# Side-chain replacements in a nanobody against Gar-IM

The starting design is a 121-residue nanobody that sits against helices and a connecting loop of Gar-IM, a protein from Lactobacillaceae, mainly through its third complementarity-determining region (CDR3). All structures and binding changes here are computed from predicted interfaces, not measured.

Target sequence, possibly one domain of the protein: MVVNVEAILPKVVDILKHQKNAQINEDMLNKLYDFVLDPDIKDHERKFGLMAKADMEKGRYNVAVLQQTLISLQRESMQFGLSRDAGKLYDDFQALYDQNLPFGTNRGALGTLSSYLDS

Starting nanobody: EVQLLESGGGLVQPGGSLRLSCAASGFTFSSYMMSWVRQAPGKGPEWVSGISSDGGKTYYADSVKGRFTISRDNSKNTLYLQMNSLRAEDTAVYYCAKSRLSGGQILIFYRGQGTLVTVSS

Here is the predicted structure of the unmutated complex.
């Protein structure tokens, strides 16, 4: 009896996508945890970091949290400048955003999203 | 402590020119991308131009391409902005900024106190 490998392949791809997404979520939470406890970041940076962390703990979609955090960092950068460690968070979240929004995703949409600190 | 001191602002007629300077201290100037950011009265800040740490690459906002030229002299720890063909909409406080690129976006880490440029007929 021959197992149809083509019928199994889409299910294996789905399993691998879920494992990768769960790894991204864990990485985001670890980085946000370290960030909000960092004594060297600015008060505004800690505030939106706590909001992003709370969003991840509530199960908000990781790409939405990535996008809103990146917008928050960019806006704070332009108005006040970033701490060194907020710049590092930007790099890390940009890399995770790139992993989660592969080739062909509209990256220009960041300019239309609100900052955590707009509300 | 990082210090950035802008100079060269003033009142100029439309079509005129100004050259801004920024004296940098308190960090290794030659290791960082530098930028100019401007803020018009009642508006949010706008990135204008950037230059790589060694001066080999320059970047411009579409609103200033062809009119503004960014440069740096790493031996003097000085950033420059040559502004030609000035327009009323270029009126703003201009800030020198310690910056870098990340993912195609400009991140600002320090900006100076600024120098006022007024373009008025």
């Amino acid at each position: 009896m021959v197992v149809n490998v083509e019928a199994i392949l889409p299910k294996v791809v789905d399993i691998l996508k879920h494992q990768k997404n769960a790894q991204i979520n864990e990485d985001m939470l670890n980085k946000l945890y370290d960030f909000v406890l960092d004594p060297d970041i600015k008060d505004h940076e800690r505030k939106f970091g706590l909001m992003a962390k709370a969003d991840m703990e509530k199960g908000r979609y990781n790409v939405a949290v990535l996008q809103q955090t990146l917008i928050s960092l960019q806006r704070e950068s332009m108005q006040f400048g970033l701490s060194r460690d907020a710049g590092k968070l930007y790099d890390d979240f940009q890399a995770l955003y790139d992993q989660n929004l592969p080739f062909g995703t509209n990256r220009g949409a960041l300019g239309t999203l609100s900052s955590y600190l707009d509300s | 402590e990082v210090q950035l001191l802008e100079s060269g602002g003033g009142l100029v007629q439309p079509g005129g020119s100004l050259r801004l300077s920024c004296a940098a201290s308190g960090f290794t100037f030659s290791s960082y991308m530098m930028s100019w950011v401007r803020q018009a009265p009642g508006k949010g800040p706008e990135w204008v131009s950037g230059i790589s740490s060694d001066g080999g690459k320059t970047y411009y906002a579409d609103s200033v391409k062809g009119r503004f030229t960014i440069s740096r002299d790493n031996s003097k720890n000085t950033l420059y902005l040559q502004m030609n063909s000035l327009r009323a909409e270029d009126t703003a406080v201009y800030y020198c900024a310690k910056s870098r690129l990340s993912g195609g976006q400009i991140l600002i880490f320090y900006r100076g106190q600024g120098t006022l440029v007024t373009v008025s007929s």

Numbering is sequential along each chain and follows no antibody scheme. In CDR3, Arg100 and Ser102 engage target Asp91, while Leu107, Ile108 and Phe109 gather around target Leu82. Framework residues Pro45, Trp47 and Arg111 meet target Met78.

## Proline in place of Ser102

Binder Ser102 rests against target Tyr90 and hydrogen-bonds to Asp91. Engineered into the starting design, proline loosens predicted binding. It keeps the Tyr90 contact but loses the hydrogen bond, which probably explains the decline, although its constrained backbone may contribute. The starting design remains the running best.

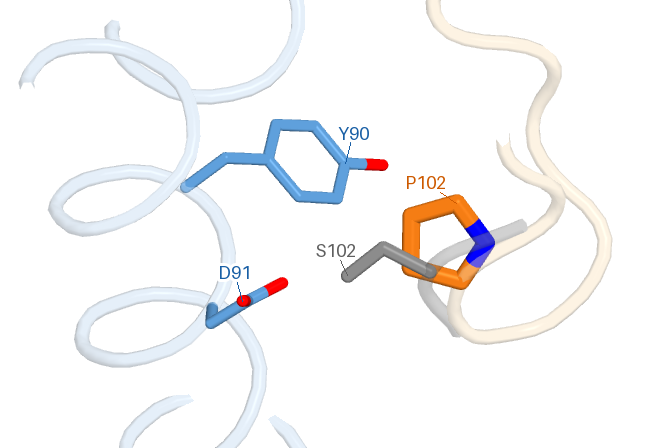
Proline in place of Ser102 beside target Tyr90 and Asp91, with the old side chain gray, the new one orange and target residues blue. Throughout, dashed lines are the polar contacts of just the one model drawn; the description keeps to bonds found in a majority of the models.

## Tryptophan in place of Gly103, valine in place of Ile106

Binder Gly103 only grazes target Gln94, and the Ile106 backbone hydrogen-bonds to target Gln74. With tryptophan and valine at these positions, predicted binding improves. Trp103 lies across target Gln94, Ala95 and Asp98, while Val106 loses the hydrogen bond and just brushes target Ser77. Covering more helix plausibly helps, but neither replacement is tested alone. Both carry forward into the running best.

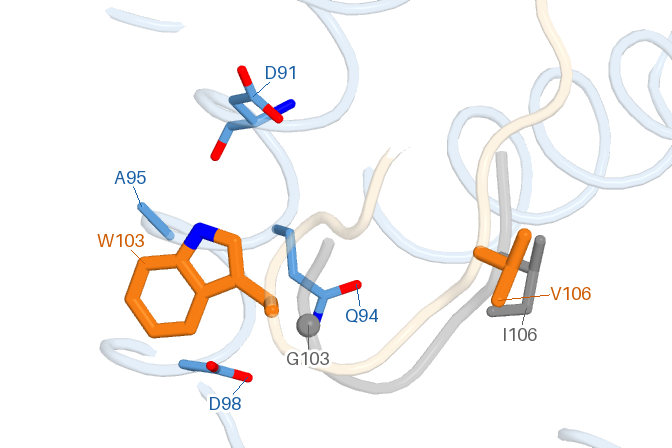
Tryptophan in place of Gly103 and valine in place of Ile106, with target Asp91, Gln94, Ala95 and Asp98.

## Leucine in place of Phe109

Leucine replaces a binder ring that lies against target Leu82, Ser83 and Gly87. The predicted outcome is a large decline in binding. Leu109 scarcely reaches target Gly81 and Leu82, and binder Trp103 loses contact with target Asp98. Hydrophobic character alone appears insufficient here.

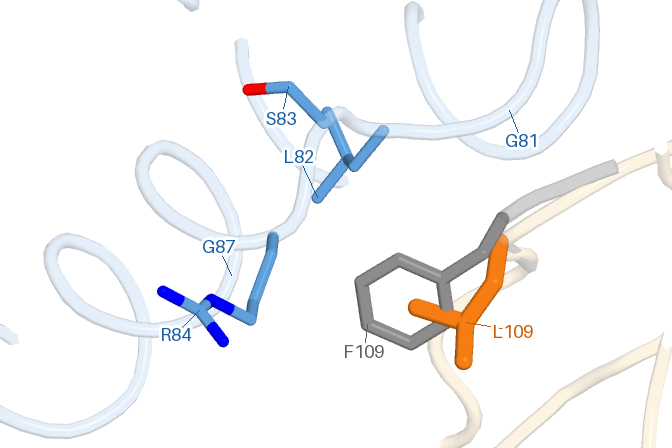
Leucine in place of Phe109, with target Gly81 through Arg84 and Gly87.

## Leucine in place of Ile108

Binder Ile108 touches target Ser77, and its backbone hydrogen-bonds to Ser77 and Leu82. For leucine here, the prediction is severely impaired binding. The backbone bonds and Ser77 contact persist, and a contact with target Met78 appears, so the contacts do not explain the loss. Isoleucine's branch at the beta carbon may favor the local backbone shape.

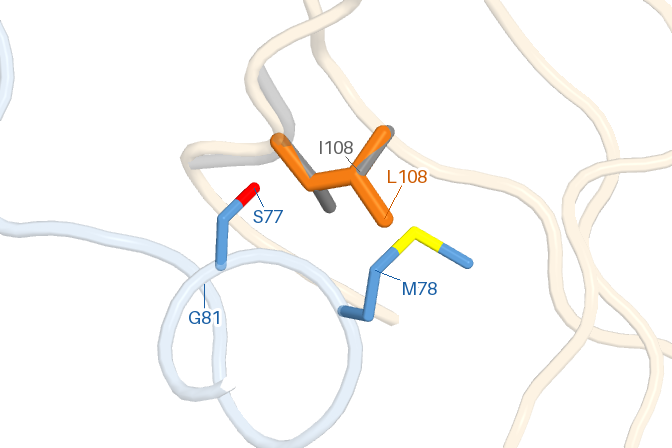
Leucine in place of Ile108, with target Ser77, Met78 and Gly81.

## Valine in place of Phe109

This variant puts valine where binder Phe109 meets target Leu82, Ser83 and Gly87. Computed binding is much weaker than that of the running best. Val109 only skims target Gly81 and Leu82. Glycine leaves the helix backbone exposed, and a flat ring probably covers that surface in a way valine cannot.

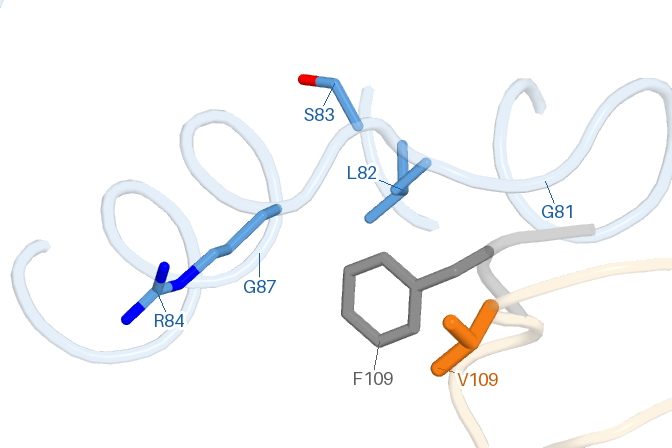
Valine in place of Phe109, with target Gly81 through Arg84 and Gly87.

## Lysine in place of Trp103, serine in place of Ile108

Binder Trp103 covers target Gln94, Ala95 and Asp98, while Ile108 holds target Ser77 and Leu82. Introduced together, lysine and serine greatly loosen predicted binding. The model finds no reliable placement for the nanobody. Lost nonpolar surface is a possible cause, with neither replacement singled out.

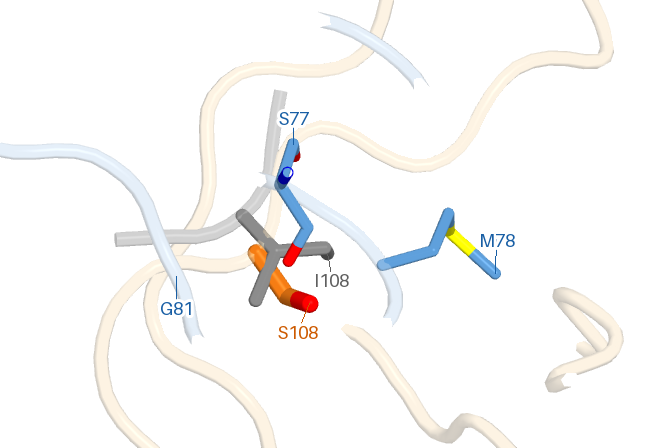
Serine in place of Ile108, overlaid on the earlier design's pose, with target Ser77, Met78 and Gly81.

## Serine in place of Phe109

Serine removes the binder ring that contacts target Leu82, Ser83 and Gly87. Predicted binding worsens. Like leucine and valine, Ser109 makes only glancing contact with target Gly81 and Leu82, again pointing to lost ring packing. The contacts do not explain why serine costs less than those larger residues.

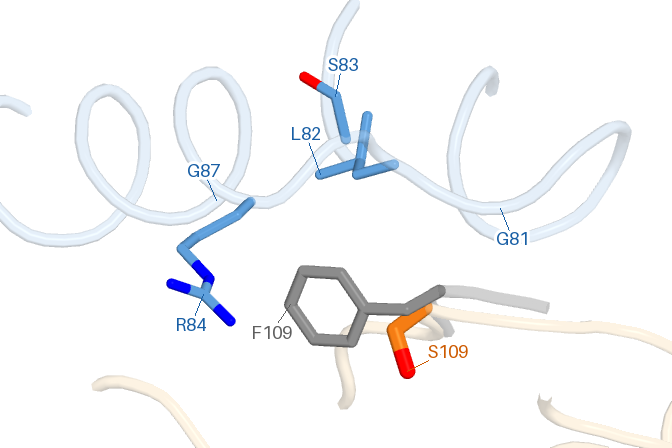
Serine in place of Phe109, with target Gly81 through Arg84 and Gly87.

## Asparagine in place of Trp103, leucine in place of Phe109

These replacements remove the binder's Trp103 ring from target Gln94, Ala95 and Asp98, and its Phe109 ring from Leu82, Ser83 and Gly87. The computed outcome is a steep decline in binding, with no dependable bound arrangement. Leu109 is already very costly alone, so the effect of asparagine is unknown.

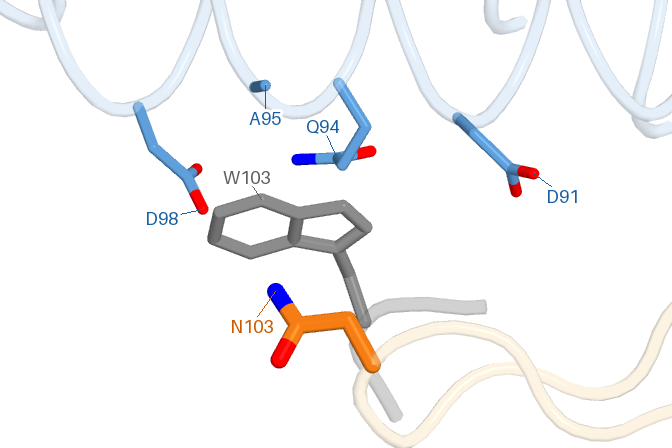
Asparagine in place of Trp103, overlaid on the earlier design's pose, with target Asp91, Gln94, Ala95 and Asp98.

## Lysine in place of Arg100, leucine in place of Phe109

Binder Arg100 forms a salt bridge with target Asp91 and hydrogen-bonds to the backbone of target Gly87, which binder Phe109 also touches. For lysine and leucine together, the prediction is a major impairment. The nanobody's position is too uncertain to assign contacts, and Leu109 could account for much of the loss.

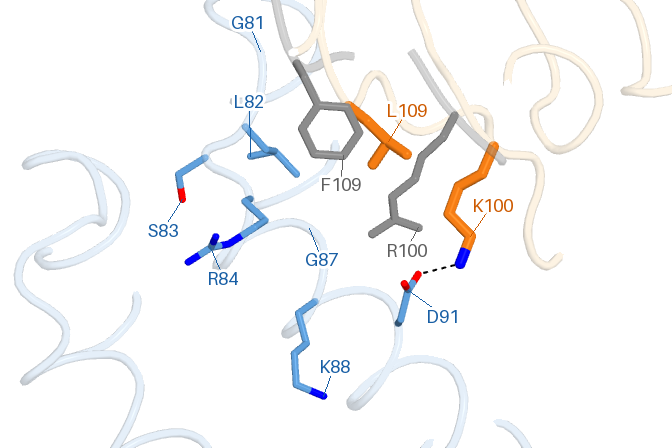
Lysine in place of Arg100 and leucine in place of Phe109, with target Leu82, Gly87, Lys88 and Asp91.

## Isoleucine in place of Leu107

Binder Leu107 nestles against target Leu82 and Tyr90. With isoleucine, modelled binding is far weaker than that of the running best. Ile107 keeps the same partners, but binder Phe109 loses contact with target Ser83. Moving the branch point may disturb neighboring packing, though this small change hardly explains so large a penalty.

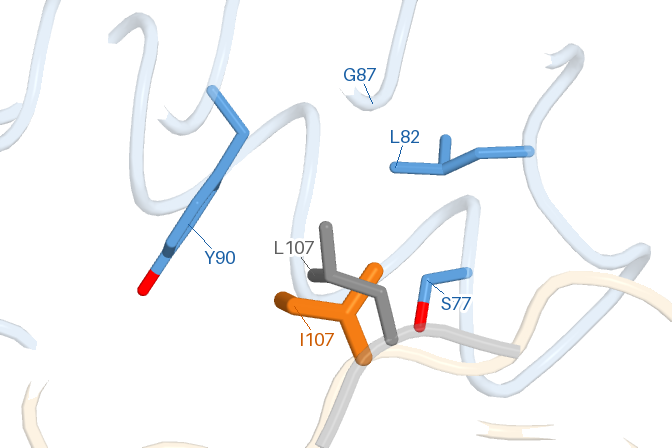
Isoleucine in place of Leu107, with target Ser77, Leu82, Gly87 and Tyr90.

## Isoleucine in place of Gln105, leucine in place of Phe109

Binder Gln105 leans on target Tyr90, and Phe109 on target Leu82, Ser83 and Gly87. Built into the running best, isoleucine and leucine sharply loosen predicted binding. Ile105 keeps Tyr90 and adds target Gln74, while Leu109 again hardly reaches the target loop. Any benefit from isoleucine evidently fails to offset the missing ring.

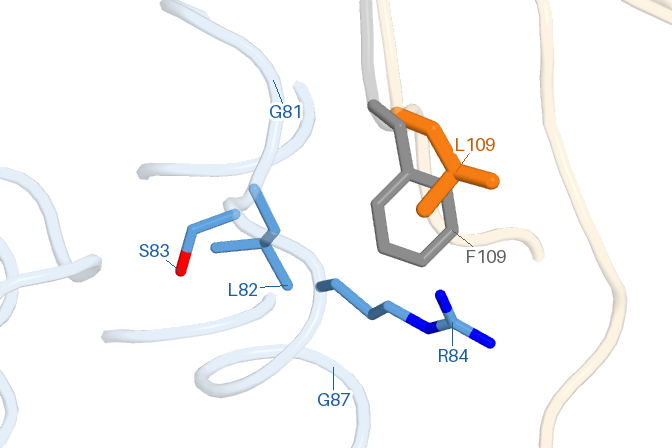
Leucine in place of Phe109, with target Gly81 through Arg84 and Gly87.

## Isoleucine in place of Leu107, methionine in place of Ile108

Binder Leu107 contacts target Leu82 and Tyr90, and Ile108 bonds through its backbone to target Ser77 and Leu82. With both replaced, predicted binding worsens greatly, and no trustworthy pose emerges. Because Ile107 alone carries a heavy penalty, methionine's share cannot be judged.

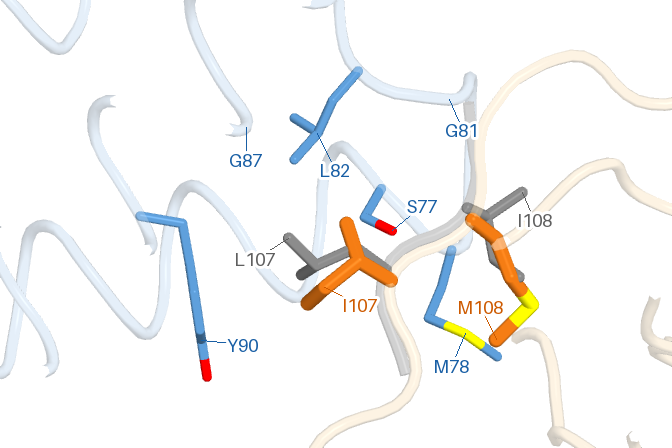
Isoleucine in place of Leu107 and methionine in place of Ile108, overlaid on the earlier design's pose, with target Ser77, Met78, Leu82 and Tyr90.

## Lysine in place of Arg100

Lysine alone replaces the binder arginine that links target Asp91 and the Gly87 backbone. The predicted outcome is a decline in binding. Lys100 retains the salt bridge but loses the backbone hydrogen bond. Arginine's broad guanidinium group can apparently serve both partners, whereas lysine's amine supplies only the charge pairing.

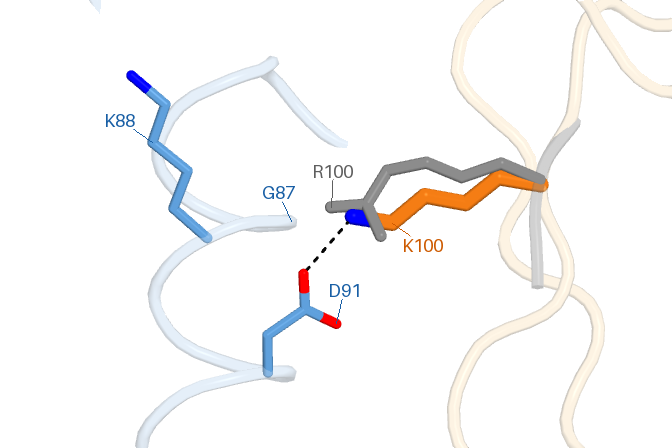
Lysine in place of Arg100, with target Gly87, Lys88 and Asp91.

## Threonine in place of Ile108

Binder Ile108 sits against target Ser77, with backbone bonds to Ser77 and Leu82. For threonine, the prediction is impaired binding. Thr108 keeps those bonds, adds hydrogen bonding to Ser77 and touches target Met78. Binder Trp47 loses Met78, while Phe109 gains target Arg84. The added polar bonds seem not to repay the altered packing, although retained beta branching may explain why threonine costs less than leucine.

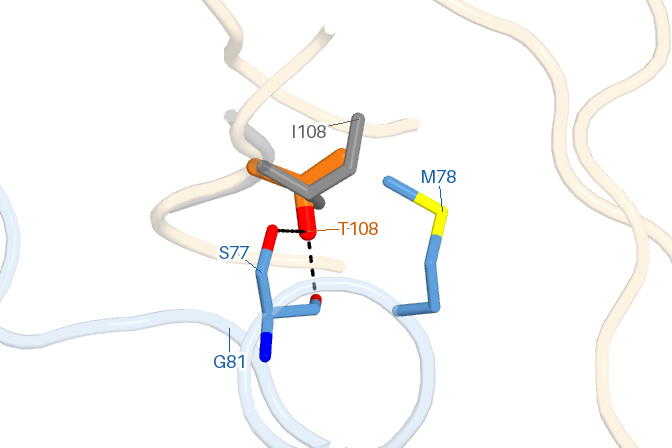
Threonine in place of Ile108, with target Ser77, Met78 and Gly81.

## Tryptophan in place of Arg100

This variant puts tryptophan where binder Arg100 engages target Gly87 and Asp91. Computed binding falls far below that of the running best, and the bound geometry is unresolved. Tryptophan cannot form the salt bridge, and its rigid bulk may fit poorly.

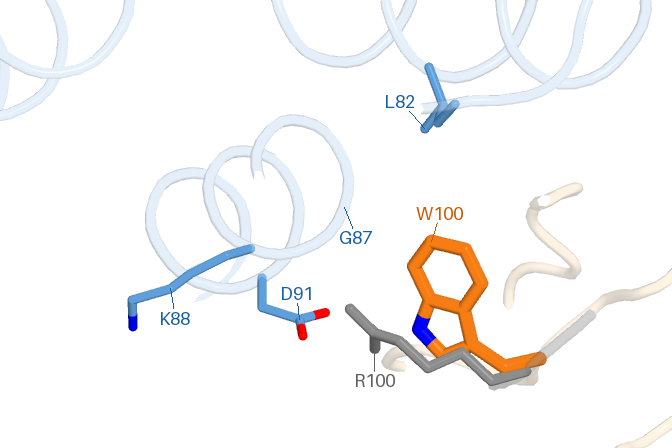
Tryptophan in place of Arg100, with target Leu82, Gly87, Lys88 and Asp91.

## Tyrosine in place of Arg100, serine in place of Leu107

Binder Arg100 bonds to target Gly87 and Asp91, and Leu107 contacts target Leu82 and Tyr90. Engineered into the running best, tyrosine and serine greatly loosen predicted binding. The complex cannot be modelled with confidence. Loss of charge and loss of hydrophobic packing are both plausible causes, but cannot be separated.

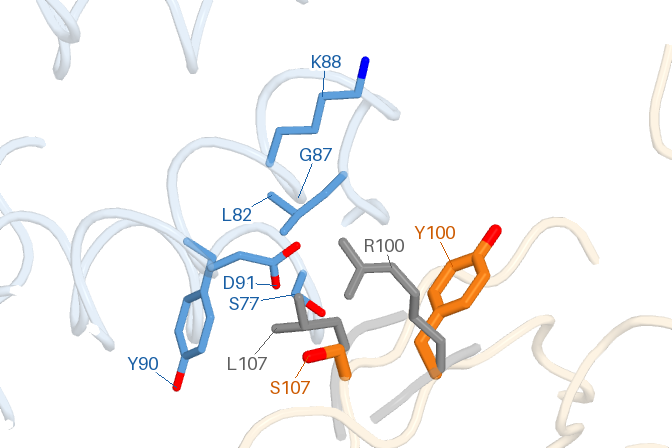
Tyrosine in place of Arg100 and serine in place of Leu107, overlaid on the earlier design's pose, with target Leu82, Gly87, Tyr90 and Asp91.

## Lysine in place of Arg100, glycine in place of Trp103

Binder Arg100 holds target Gly87 and Asp91, while Trp103 spans target Gln94, Ala95 and Asp98. With lysine and the original glycine, predicted binding worsens. Lys100 keeps only the salt bridge, and Gly103 merely grazes Gln94. Both losses may matter, but lysine is unfavorable alone, so the cost of removing the ring is not isolated.

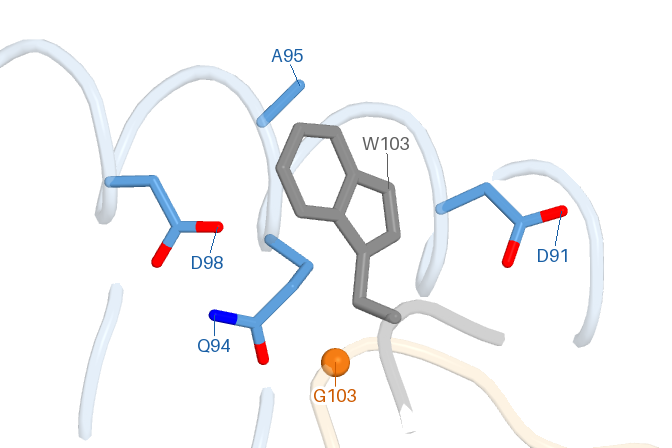
Glycine in place of Trp103, with target Asp91, Gln94, Ala95 and Asp98.

## Phenylalanine in place of Trp103

Phenylalanine replaces the binder tryptophan lying over target Gln94, Ala95 and Asp98. The predicted outcome is an improvement in binding. Phe103 keeps Gln94 and Ala95 and exchanges Asp98 for target Asp91. The smaller ring may seat more snugly on this stretch of helix. This variant becomes the running best.

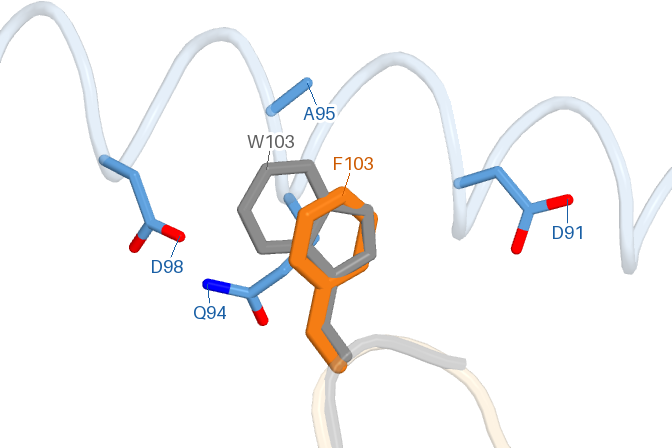
Phenylalanine in place of Trp103, with target Asp91, Gln94, Ala95 and Asp98.

## The design with Phe103 and Val106

The best design overall carries phenylalanine in place of Gly103 and valine in place of Ile106. Its predicted binding is far better than that of the starting design, and its interface is modelled with confidence.

Final sequence: EVQLLESGGGLVQPGGSLRLSCAASGFTFSSYMMSWVRQAPGKGPEWVSGISSDGGKTYYADSVKGRFTISRDNSKNTLYLQMNSLRAEDTAVYYCAKSRLSFGQVLIFYRGQGTLVTVSS

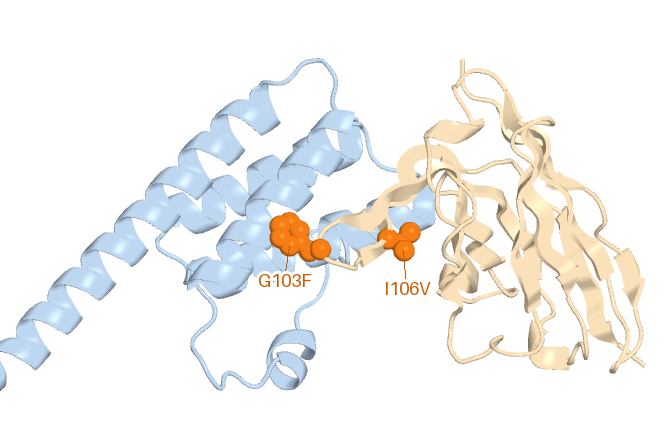
The whole final complex, with the target pale blue, the binder pale orange and side chains that differ from the start as orange spheres.

## What Gar-IM wants from a binder

The predictions favor a CDR3 that combines polar bonds to target Asp91 with closely fitted nonpolar side chains. Binder position 100 prefers arginine, which also reaches the target Gly87 backbone, and position 102 prefers hydrogen-bonding serine to proline. At position 103, phenylalanine suits the helix around target Gln94 and Ala95 better than tryptophan. The separate contribution of binder Val106 is unknown.

Around target Ser77, Leu82, Gly87 and Tyr90, the favored binder residues are leucine at 107, beta-branched isoleucine at 108 and an aromatic phenylalanine at 109. Framework Val37, Pro45, Trp47 and Arg111 surround target Met78 in the final model, though no variant tests them.

The predictions argue against removing the ring at 109, exchanging leucine and isoleucine at 107 or 108, or assuming that charge alone suffices at 100. On this surface, even conservative replacements can be costly, and added contacts do not guarantee better predicted binding.